# Tuning an antibody against a Micromonospora addiction module component

The starting design is an antibody Fv set against a highly charged face of an addiction module component from Micromonospora. The structures here are predictions, and every change in binding comes from a model's assessment of them rather than from an experiment.

Target sequence: MKVHDPSSQAMQKDYEISDIERLMGKRDWKNYDEVISWLKKEGDEDRRFTPGEVQHMIDDLSRARDKRMDFVRDPEQLYQKLKSSR

Starting Fv: VH: QVQLVQSGAEVKKPGSSVKVSCKAFGGTLSNSTVSWVRQAPGQGLEWMGRIKPLYDIINYAQKFQGRVTLIADKSTNTAYMELSSLRSEDTAVYYCAGLIVPRNGERVNIWGQGTMVTVSS VL: DIQMTQSPSSLSASVGDRVTITCRASQGIYTDLAWYQQKPEKAPKSLIYAASYLDSGVPSRFSGSGSGTDFTLTISSLQPEDFATYYCQQFYTVPRTFGGGTKVEIK

Modelled complex:
């Protein structure tokens, strides 16, 4: 029986705009790659983000980067970009 | 209920190695962060390192770099800390601490019961 | 490495007292600070994460505040079971570092 399960309830939770506000306040981010790297290393240890929120933010930030969408620090604008990138 | 259970106390000679195990119950190590912290008798807490299996991340405190190895074994849901070239100042209680992802509910920050390692000639 | 300076190193207080413990970081760490409680011969227990969030099962008499370099743990009405040593820990960067501890003793 496997002990870890990526479909666990904590892994399924999606982030909200307040999570983006908190994320943007963590550091002086320059680009998507900096944010993605931090999320992998530290995002879940903050504990104000669930593993699911972290993974969804990583996925959306990666997609926005790959689509060459401009990186913006304003939380509302970034949130809308991330949701529209889906 | 999430629980971390560590291996039993050890008495070691200088120059040898110790490997302490930390088995998780009620949660999954592969999605979790496991940290190792030691406490010498009568002293405060000293961070040694952490392992994050999901992202293949391992970090060591500089003081232990080259002597400590952290391992996570997904098949047994067990983390290990190996400390080599033991000295008398390595005598301490060694704790694993995890931010453990349970099947249901939120992550839990939990500590193992500690493992006393005594290094004496 | 970020040094965490905790004060006082020890204190004596009576049941019902308000207890305040401080922790200062050698550089700004935003709110990336945790508080732990350790009773004699026991493992530490998580009390507060991210400066102000109570961990599960922690009584509401515990609270944390602060950001940047200065942080406070407060016990609003000290109980007999709160007699322990308290540690702060930064998780802003690697290596993580702990404060030196504050031993709370009952008068």
């Amino acid at each position: 029986m496997k002990v870890h399960d990526p479909s666990s309830q904590a892994m399924q939770k999606d982030y909200e705009i307040s999570d983006i506000e908190r994320l943007m306040g963590k550091r002086d981010w320059k680009n998507y790659d900096e944010v993605i790297s931090w999320l992998k290393k530290e995002g879940d240890e903050d504990r104000r983000f669930t593993p699911g929120e972290v993974q969804h933010m990583i996925d959306d930030l990666s997609r926005a980067r790959d689509k060459r969408m401009d990186f913006v620090r304003d939380p509302e604008q970034l949130y809308q970009k991330l949701k529209s990138s889906r | 209920q999430v629980q971390l259970v560590q291996s039993g106390a050890e008495v070691k000679k200088p120059g040898s190695s110790v490997k302490v195990s930390c088995k998780a119950f009620g949660g999954t190590l592969s999605n979790s962060t496991v940290s190792w912290v030691r406490q010498a008798p009568g002293q405060g807490l000293e961070w040694m390192g952490r392992i994050k299996p999901l992202y293949d991340i391992i970090n060591y405190a500089q003081k232990f770099q080259g002597r400590v190895t952290l391992i996570a074994d997904k098949s047994t849901n067990t983390a290990y800390m190996e400390l080599s070239s033991l000295r008398s100042e390595d005598t301490a209680v060694y704790y694993c601490a995890g931010l453990i992802v349970p099947r249901n509910g939120e992550r839990v920050n939990i500590w193992g019961q500690g493992t006393m390692v005594t290094v004496s000639s | 490495d970020i040094q965490m300076t905790q004060s006082p190193s020890s204190l004596s207080a009576s049941v019902g007292d308000r207890v305040t413990i401080t922790c200062r970081a050698s550089q700004g760490i935003y709110t990336d600070l945790a508080w732990y409680q350790q009773k004699p011969e026991k493992a530490p227990k998580s009390l507060i994460y991210a400066a102000s969030y109570l961990d599960s099962g922690v009584p509401s008499r515990f609270s944390g505040s602060g950001s940047g370099t200065d942080f406070t743990l407060t016990i609003s009405s000290l109980q007999p079971e709160d007699f322990a040593t308290y540690y702060c820990q930064q998780f802003y960067t690697v290596p993580r570092t702990f404060g030196g501890g504050t031993k709370v003793e009952i008068k």

Antibody residues carry H: or L: for the heavy or light chain and are numbered sequentially along each. Target residues have no prefix.

The heavy chain meets the target's helical stretch from K40 to E45, where H:R50, H:K52 and L:R96 form salt bridges among the acidic E42, D44 and E45. In the loop that follows, R47 lies against H:L99 and L:Y49 and pairs with L:D55, while R48 rests on L:A50 and L:Y53. CDR-L1 reaches a neighboring basic patch, K26 and R27. Each step alters the current lead and is compared with it.

1. What does H:E106R, a charge reversal in CDR-H3, do? Its computed effect is neutral. Neither glutamate nor arginine keeps a lasting contact with the target, so the new charge has no evident partner. Next door, H:R107 gains a salt bridge to D44 and loses its hydrogen bond to the F49 backbone. The starting design remains the lead.

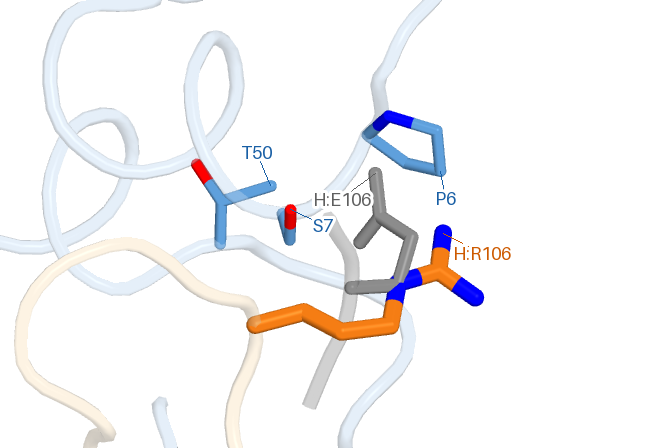
H:E106R near target P6, S7 and T50, with the old side chain in gray, the new one in orange and target residues in blue. These views use one predicted model apiece and draw its polar contacts as dashes; only those that persist from model to model count as bonds in the text.

2. How does H:G27D/N109S, spanning CDR-H1 and CDR-H3, fare? The pair is computed to make no real difference and is dropped. H:27 stays clear of the target, and H:109 only grazes R47 as either asparagine or serine. Contacts around D44 and E45 reshuffle to no net benefit.

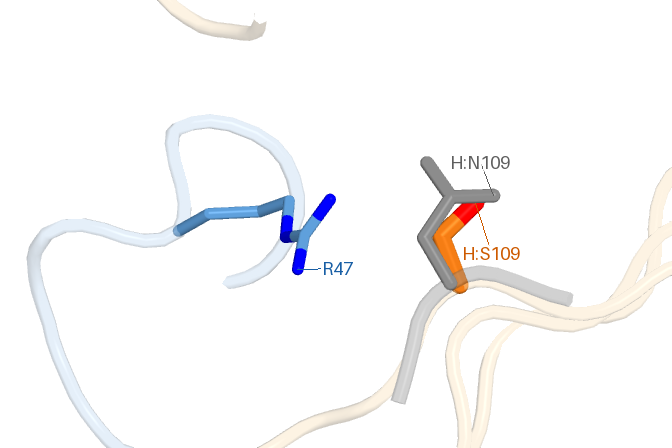
H:N109S beside target R47.

3. What about H:S30N/Y55F, in CDR-H1 and CDR-H2? The prediction is essentially unchanged, so neither is kept. H:30 has no stable contact before or after. Phenylalanine at H:55 still lies against K40 and I58 but lacks the hydroxyl that bonded to Q55, and the antibody settles a little differently. That hydrogen bond appears dispensable.

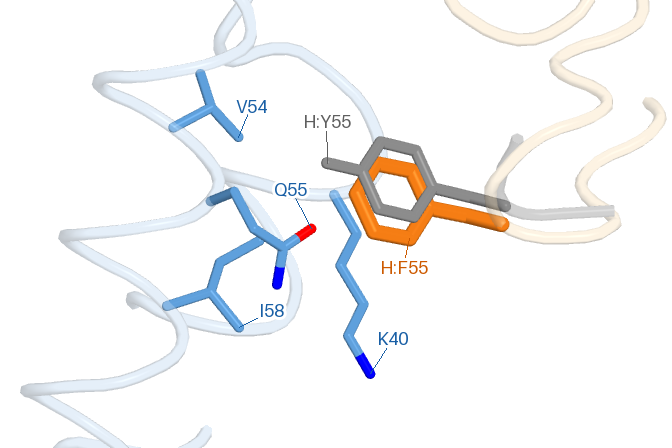
H:Y55F among target K40, V54, Q55 and I58.

4. Does L:V94L, in CDR-L3, change anything? It is computed to be neutral, and the lead stays. Leucine is a carbon larger than valine, yet it merely brushes E42, as valine did. Extra hydrocarbon probably has little to offer a carboxylate.

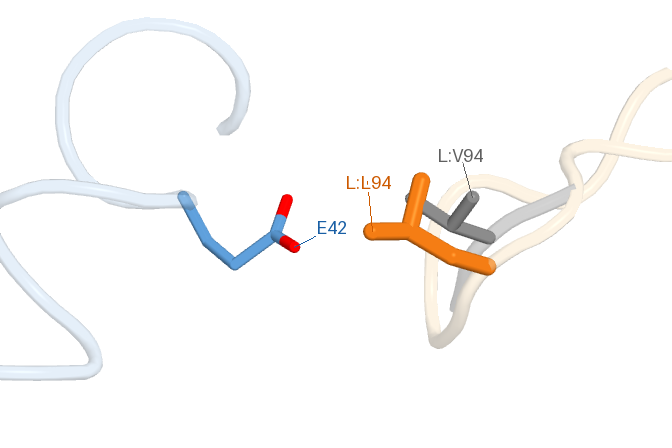
L:V94L next to target E42.

5. What happens with L:Y30R/T31D in CDR-L1? This pair is computed to be favorable and becomes the current lead. The tyrosine leaned on K26, whereas the arginine lies along R27, hydrogen-bonds to the G25 backbone and forms a salt bridge with D28. At L:31, threonine's hydrogen bond to R48 gives way to aspartate's salt bridges with K26 and R48, though the acidic D46 is also close. Better charge matching is the likely explanation, but the credit cannot be divided between the substitutions.

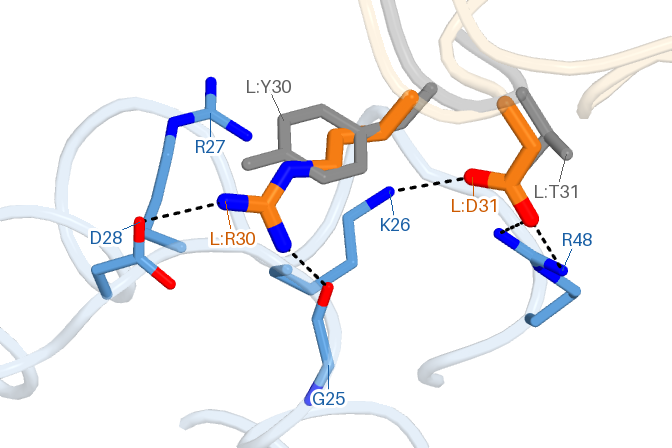
L:Y30R/T31D with target G25, K26, R27, D28 and R48.

6. How does L:Y92R play out in CDR-L3? The computed result is unfavorable, and tyrosine stays. Its ring rested against R27 while its backbone hydrogen-bonded to that residue. Arginine loses these contacts and puts one positive charge beside another. The salt bridges from L:D32 to R27 and from L:R30 to D28 also disappear, suggesting that repulsion unsettles the whole patch.

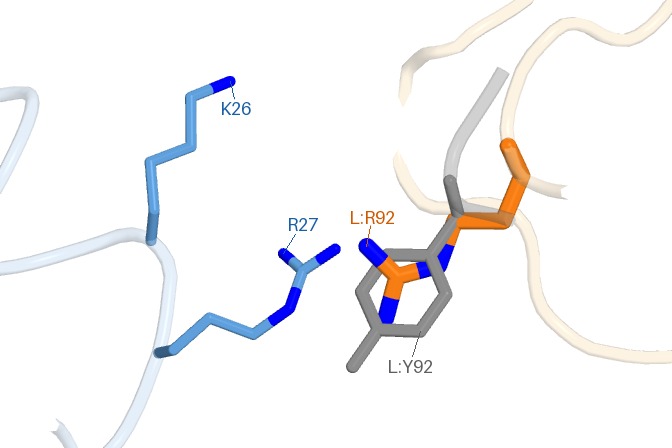
L:Y92R beside target K26 and R27.

7. What comes of H:R50F in CDR-H2? It is computed to be about even with the lead and is not adopted. Arginine made salt bridges with E42 and E45 and a hydrogen bond to the K41 backbone, while phenylalanine only skims K41 and E45. H:K52 takes over the backbone bond, and the other positive side chains nearby may be enough to satisfy the glutamates.

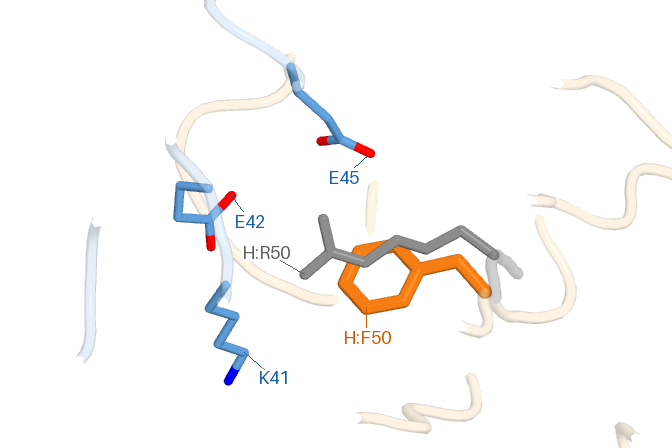
H:R50F facing target K41, E42 and E45.

8. Does H:V108H in CDR-H3 matter? The model finds no appreciable change, so valine remains. It had no regular contact with the target, and histidine reaches only the fringe of R47, apparently too lightly to count.

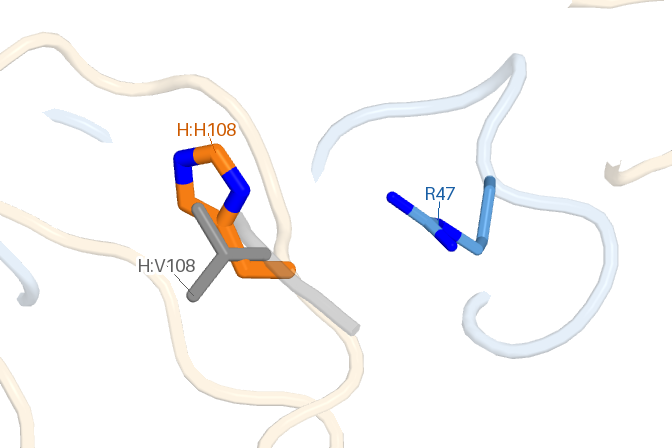
H:V108H near target R47.

9. What is the effect of L:A50Y in CDR-L2? It is computed to be strongly unfavorable and is discarded. Alanine sat against R48. Tyrosine touches both R47 and R48 and hydrogen-bonds to the R48 backbone, which sounds like a gain. But the antibody moves on the target, H:R50 loses its salt bridge to E42, and H:L99 slides from E45 to D46. The ring probably needs more room than this spot offers.

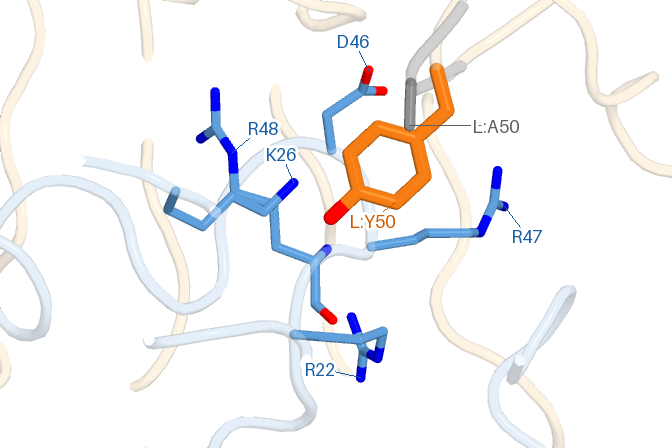
L:A50Y with target R22, K26, D46, R47 and R48.

10. And H:R50D with the framework substitution L:Y49I? Together they are computed to be very unfavorable, and both are dropped. Aspartate gives up the arginine's bonds to K41, E42 and E45 and places a negative charge near E45. Isoleucine still touches R47, but the salt bridges from L:D55 to R47 and from L:D31 to R48 are lost. Since uncharged phenylalanine was tolerated at H:50, repulsion is a plausible cause, though L:Y49I may share the blame.

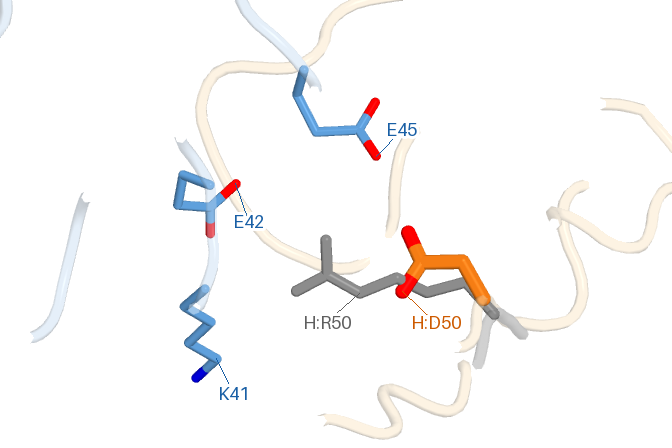
H:R50D facing target K41, E42 and E45.

11. How does L:F91M do in CDR-L3? Predicted binding holds level, and the lead is unchanged. In the current lead, phenylalanine sits at the margin of E42, E45 and D46. Flexible methionine fits more closely against E45, but this nonpolar contact with an acidic residue brings no evident reward.

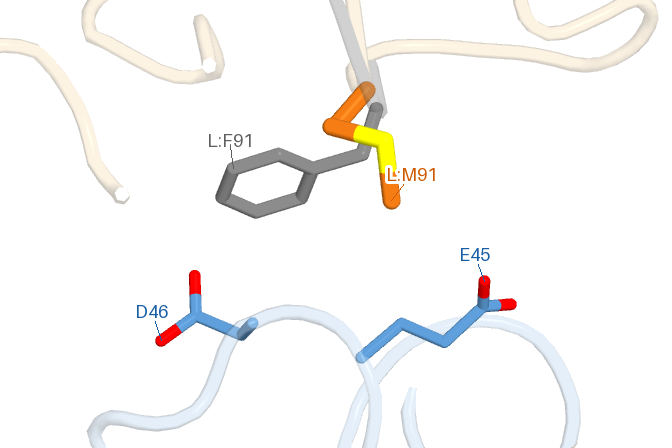
L:F91M near target E45 and D46.

12. What follows from H:L99V in CDR-H3? This one is computed to be neutral and is set aside. Leucine spans E45 and R47, while the shorter valine reaches only R47. H:V101 picks up contact with P51, and H:R107 moves a backbone hydrogen bond from D44 to R47, so the loop seems able to adjust to a smaller aliphatic residue.

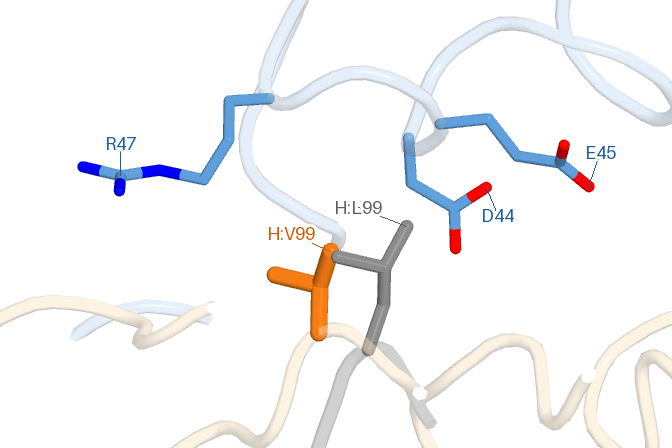
H:L99V with target D44, E45 and R47.

13. Where does H:R107Y with L:R30N, in CDR-H3 and CDR-L1, land? The computation puts it alongside the lead, which stays. Tyrosine exchanges hydrogen bonds to the D44 and F49 backbones for a resting place against D44, T50 and P51. Asparagine gives up the contacts with G25, R27 and D28 and bonds to the K26 backbone instead. Neither arginine looks indispensable, although a gain at one site could mask a loss at the other.

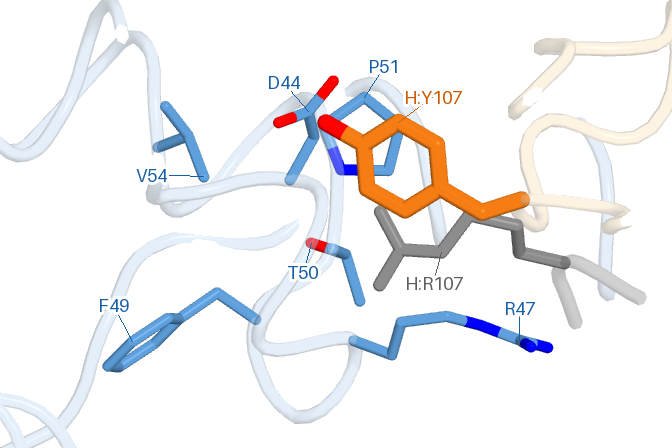
H:R107Y among target D44, R47, F49, T50, P51 and V54.

14. What does L:F91Y do in CDR-L3? The added hydroxyl is computed to be favorable, and this design takes over as the current lead. The contacts do not explain why: like phenylalanine, tyrosine is only loosely in touch with E42, E45 and D46. H:K52 gains a hydrogen bond to the K41 backbone, but that also appeared in step 7 without a benefit.

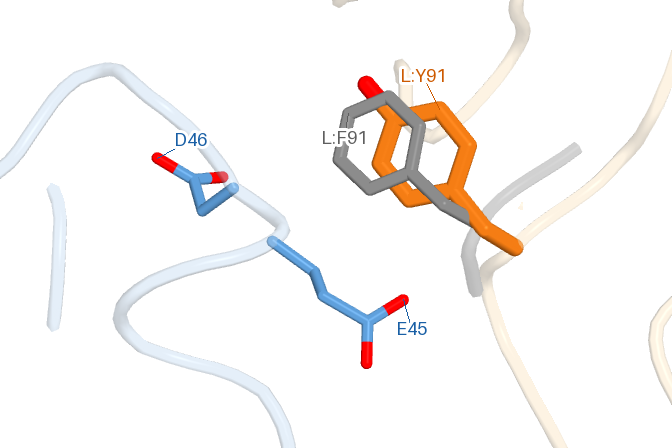
L:F91Y near target E45 and D46.

15. How does H:L99H fare in CDR-H3? The model computes it to be unfavorable, so leucine is retained. Histidine touches the same E45 and R47, but H:K52 loses its salt bridge to E45 and its bond to the K41 backbone, and H:R107 trades its F49 bond for a salt bridge to D44. Given that valine was tolerated, a flat, polar ring may suit this spot less well than an aliphatic side chain.

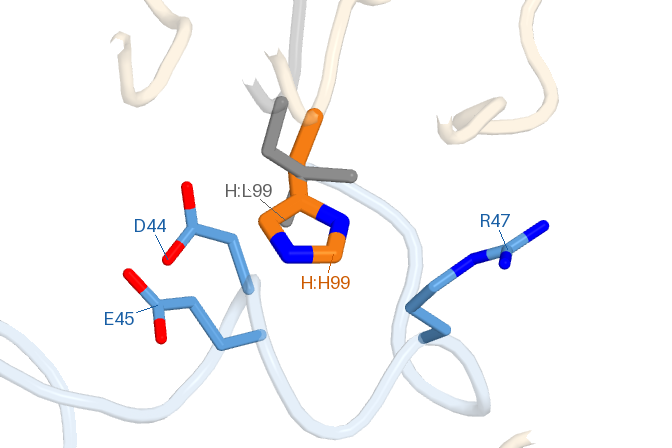
H:L99H with target D44, E45 and R47.

16. What happens with H:Y55K in CDR-H2? Lysine is computed to be favorable and is carried into the current lead. Tyrosine lay against K40 and I58 and bonded to Q55. Lysine instead hydrogen-bonds to the K40 backbone and forms a salt bridge with D44. Phenylalanine brought no gain in step 3, so the positive charge near D44 is the likely advantage. The light chain adjusts too, with L:D31 pairing with R22 and L:Y53 hydrogen-bonding to R48.

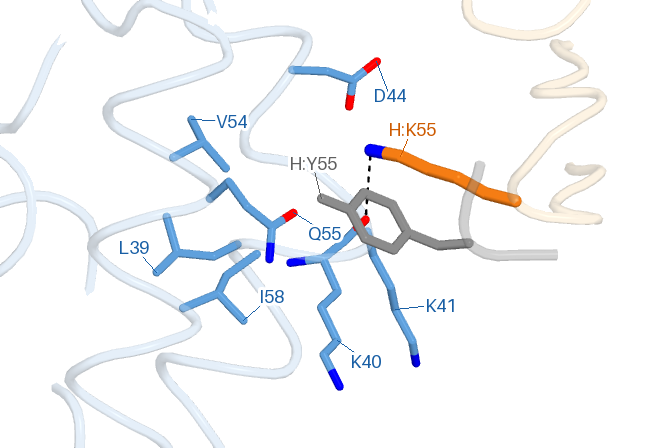
H:Y55K with target K40, K41, D44, Q55 and I58.

17. Does L:Y53D in CDR-L2 make a difference? Its computed effect is negligible, and tyrosine stays. The ring both lay against R48 and hydrogen-bonded to it. Aspartate offers a salt bridge instead, and L:D31 and L:S52 also engage R48. The two ways of holding an arginine appear to be worth about the same.

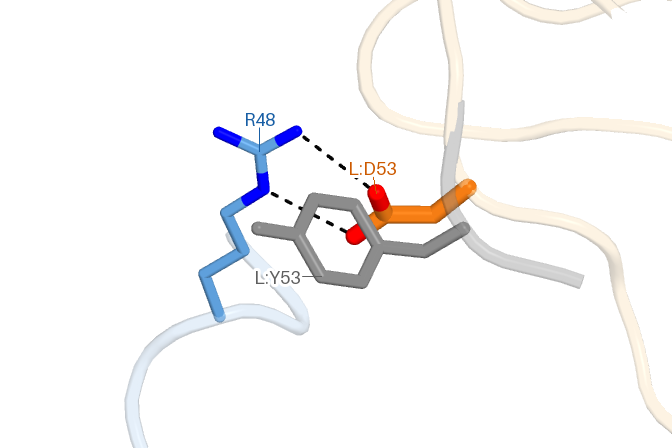
L:Y53D beside target R48.

18. What about L:Y49H, in the framework beside CDR-L2? It is computed to be neutral and is not taken up. Histidine preserves tyrosine's contact with R47 and adds a hydrogen bond to R48, while L:Y53 loses its own bond to R48. This looks like a handover between neighbors.

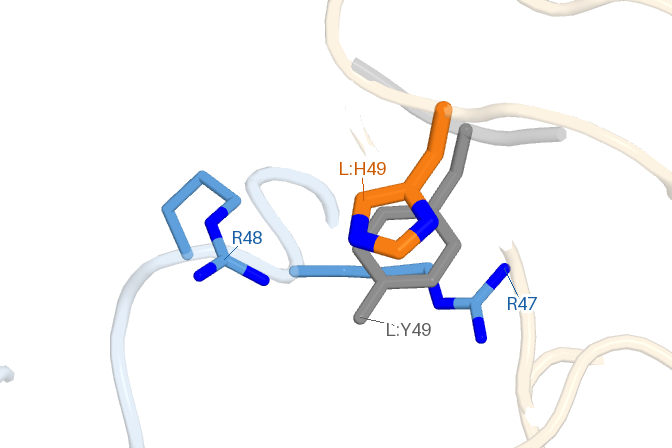
L:Y49H with target R47 and R48.

The best design is the lead from step 16, which carries H:Y55K and L:Y30R/T31D/F91Y. Its interface is predicted with confidence, and its computed binding is far more favorable than that of the start.

Final Fv: VH: QVQLVQSGAEVKKPGSSVKVSCKAFGGTLSNSTVSWVRQAPGQGLEWMGRIKPLKDIINYAQKFQGRVTLIADKSTNTAYMELSSLRSEDTAVYYCAGLIVPRNGERVNIWGQGTMVTVSS VL: DIQMTQSPSSLSASVGDRVTITCRASQGIRDDLAWYQQKPEKAPKSLIYAASYLDSGVPSRFSGSGSGTDFTLTISSLQPEDFATYYCQQYYTVPRTFGGGTKVEIK

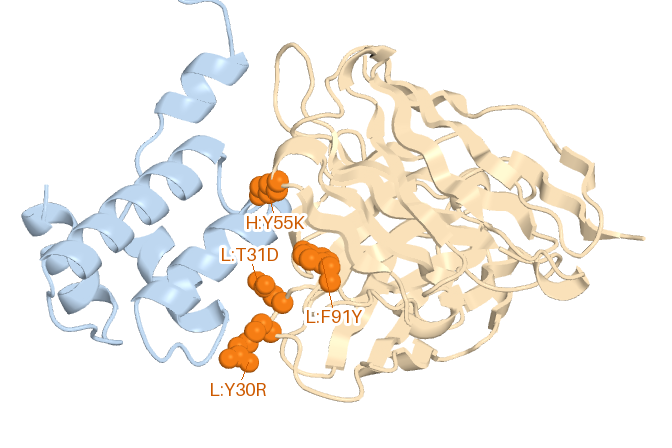
The final complex, with the target in pale blue, the antibody in pale orange and the side chains that differ from the start as orange spheres.

So what does this target want from a binder? The predictions favor matching charge patch by patch. The acidic E42, D44 and E45 are met by positive side chains at H:50, H:52, H:55 and L:96, with lysine at H:55 preferred to tyrosine. H:50 can lose its charge, but aspartate there is suspect. Next to this patch, the model favors tyrosine at L:91 and an aliphatic residue at H:99.

The basic side of the site suits acids and aromatic rings. L:D32 holds K26 and R27, L:D55 holds R47, and L:Y92 lies against R27. Tyrosine or histidine serves at L:49, and tyrosine or aspartate at L:53. In CDR-L1, the predictions favor L:R30 and L:D31 together, which reach D28 and R22 in the final model.

The things to avoid are bulk at L:50, where alanine fits against R48, a positive charge at L:92, histidine at H:99, and the combination of H:R50D with L:Y49I. Substitutions at H:106, H:108 and L:94, at or beyond the edge of the interface, offer no predicted gain.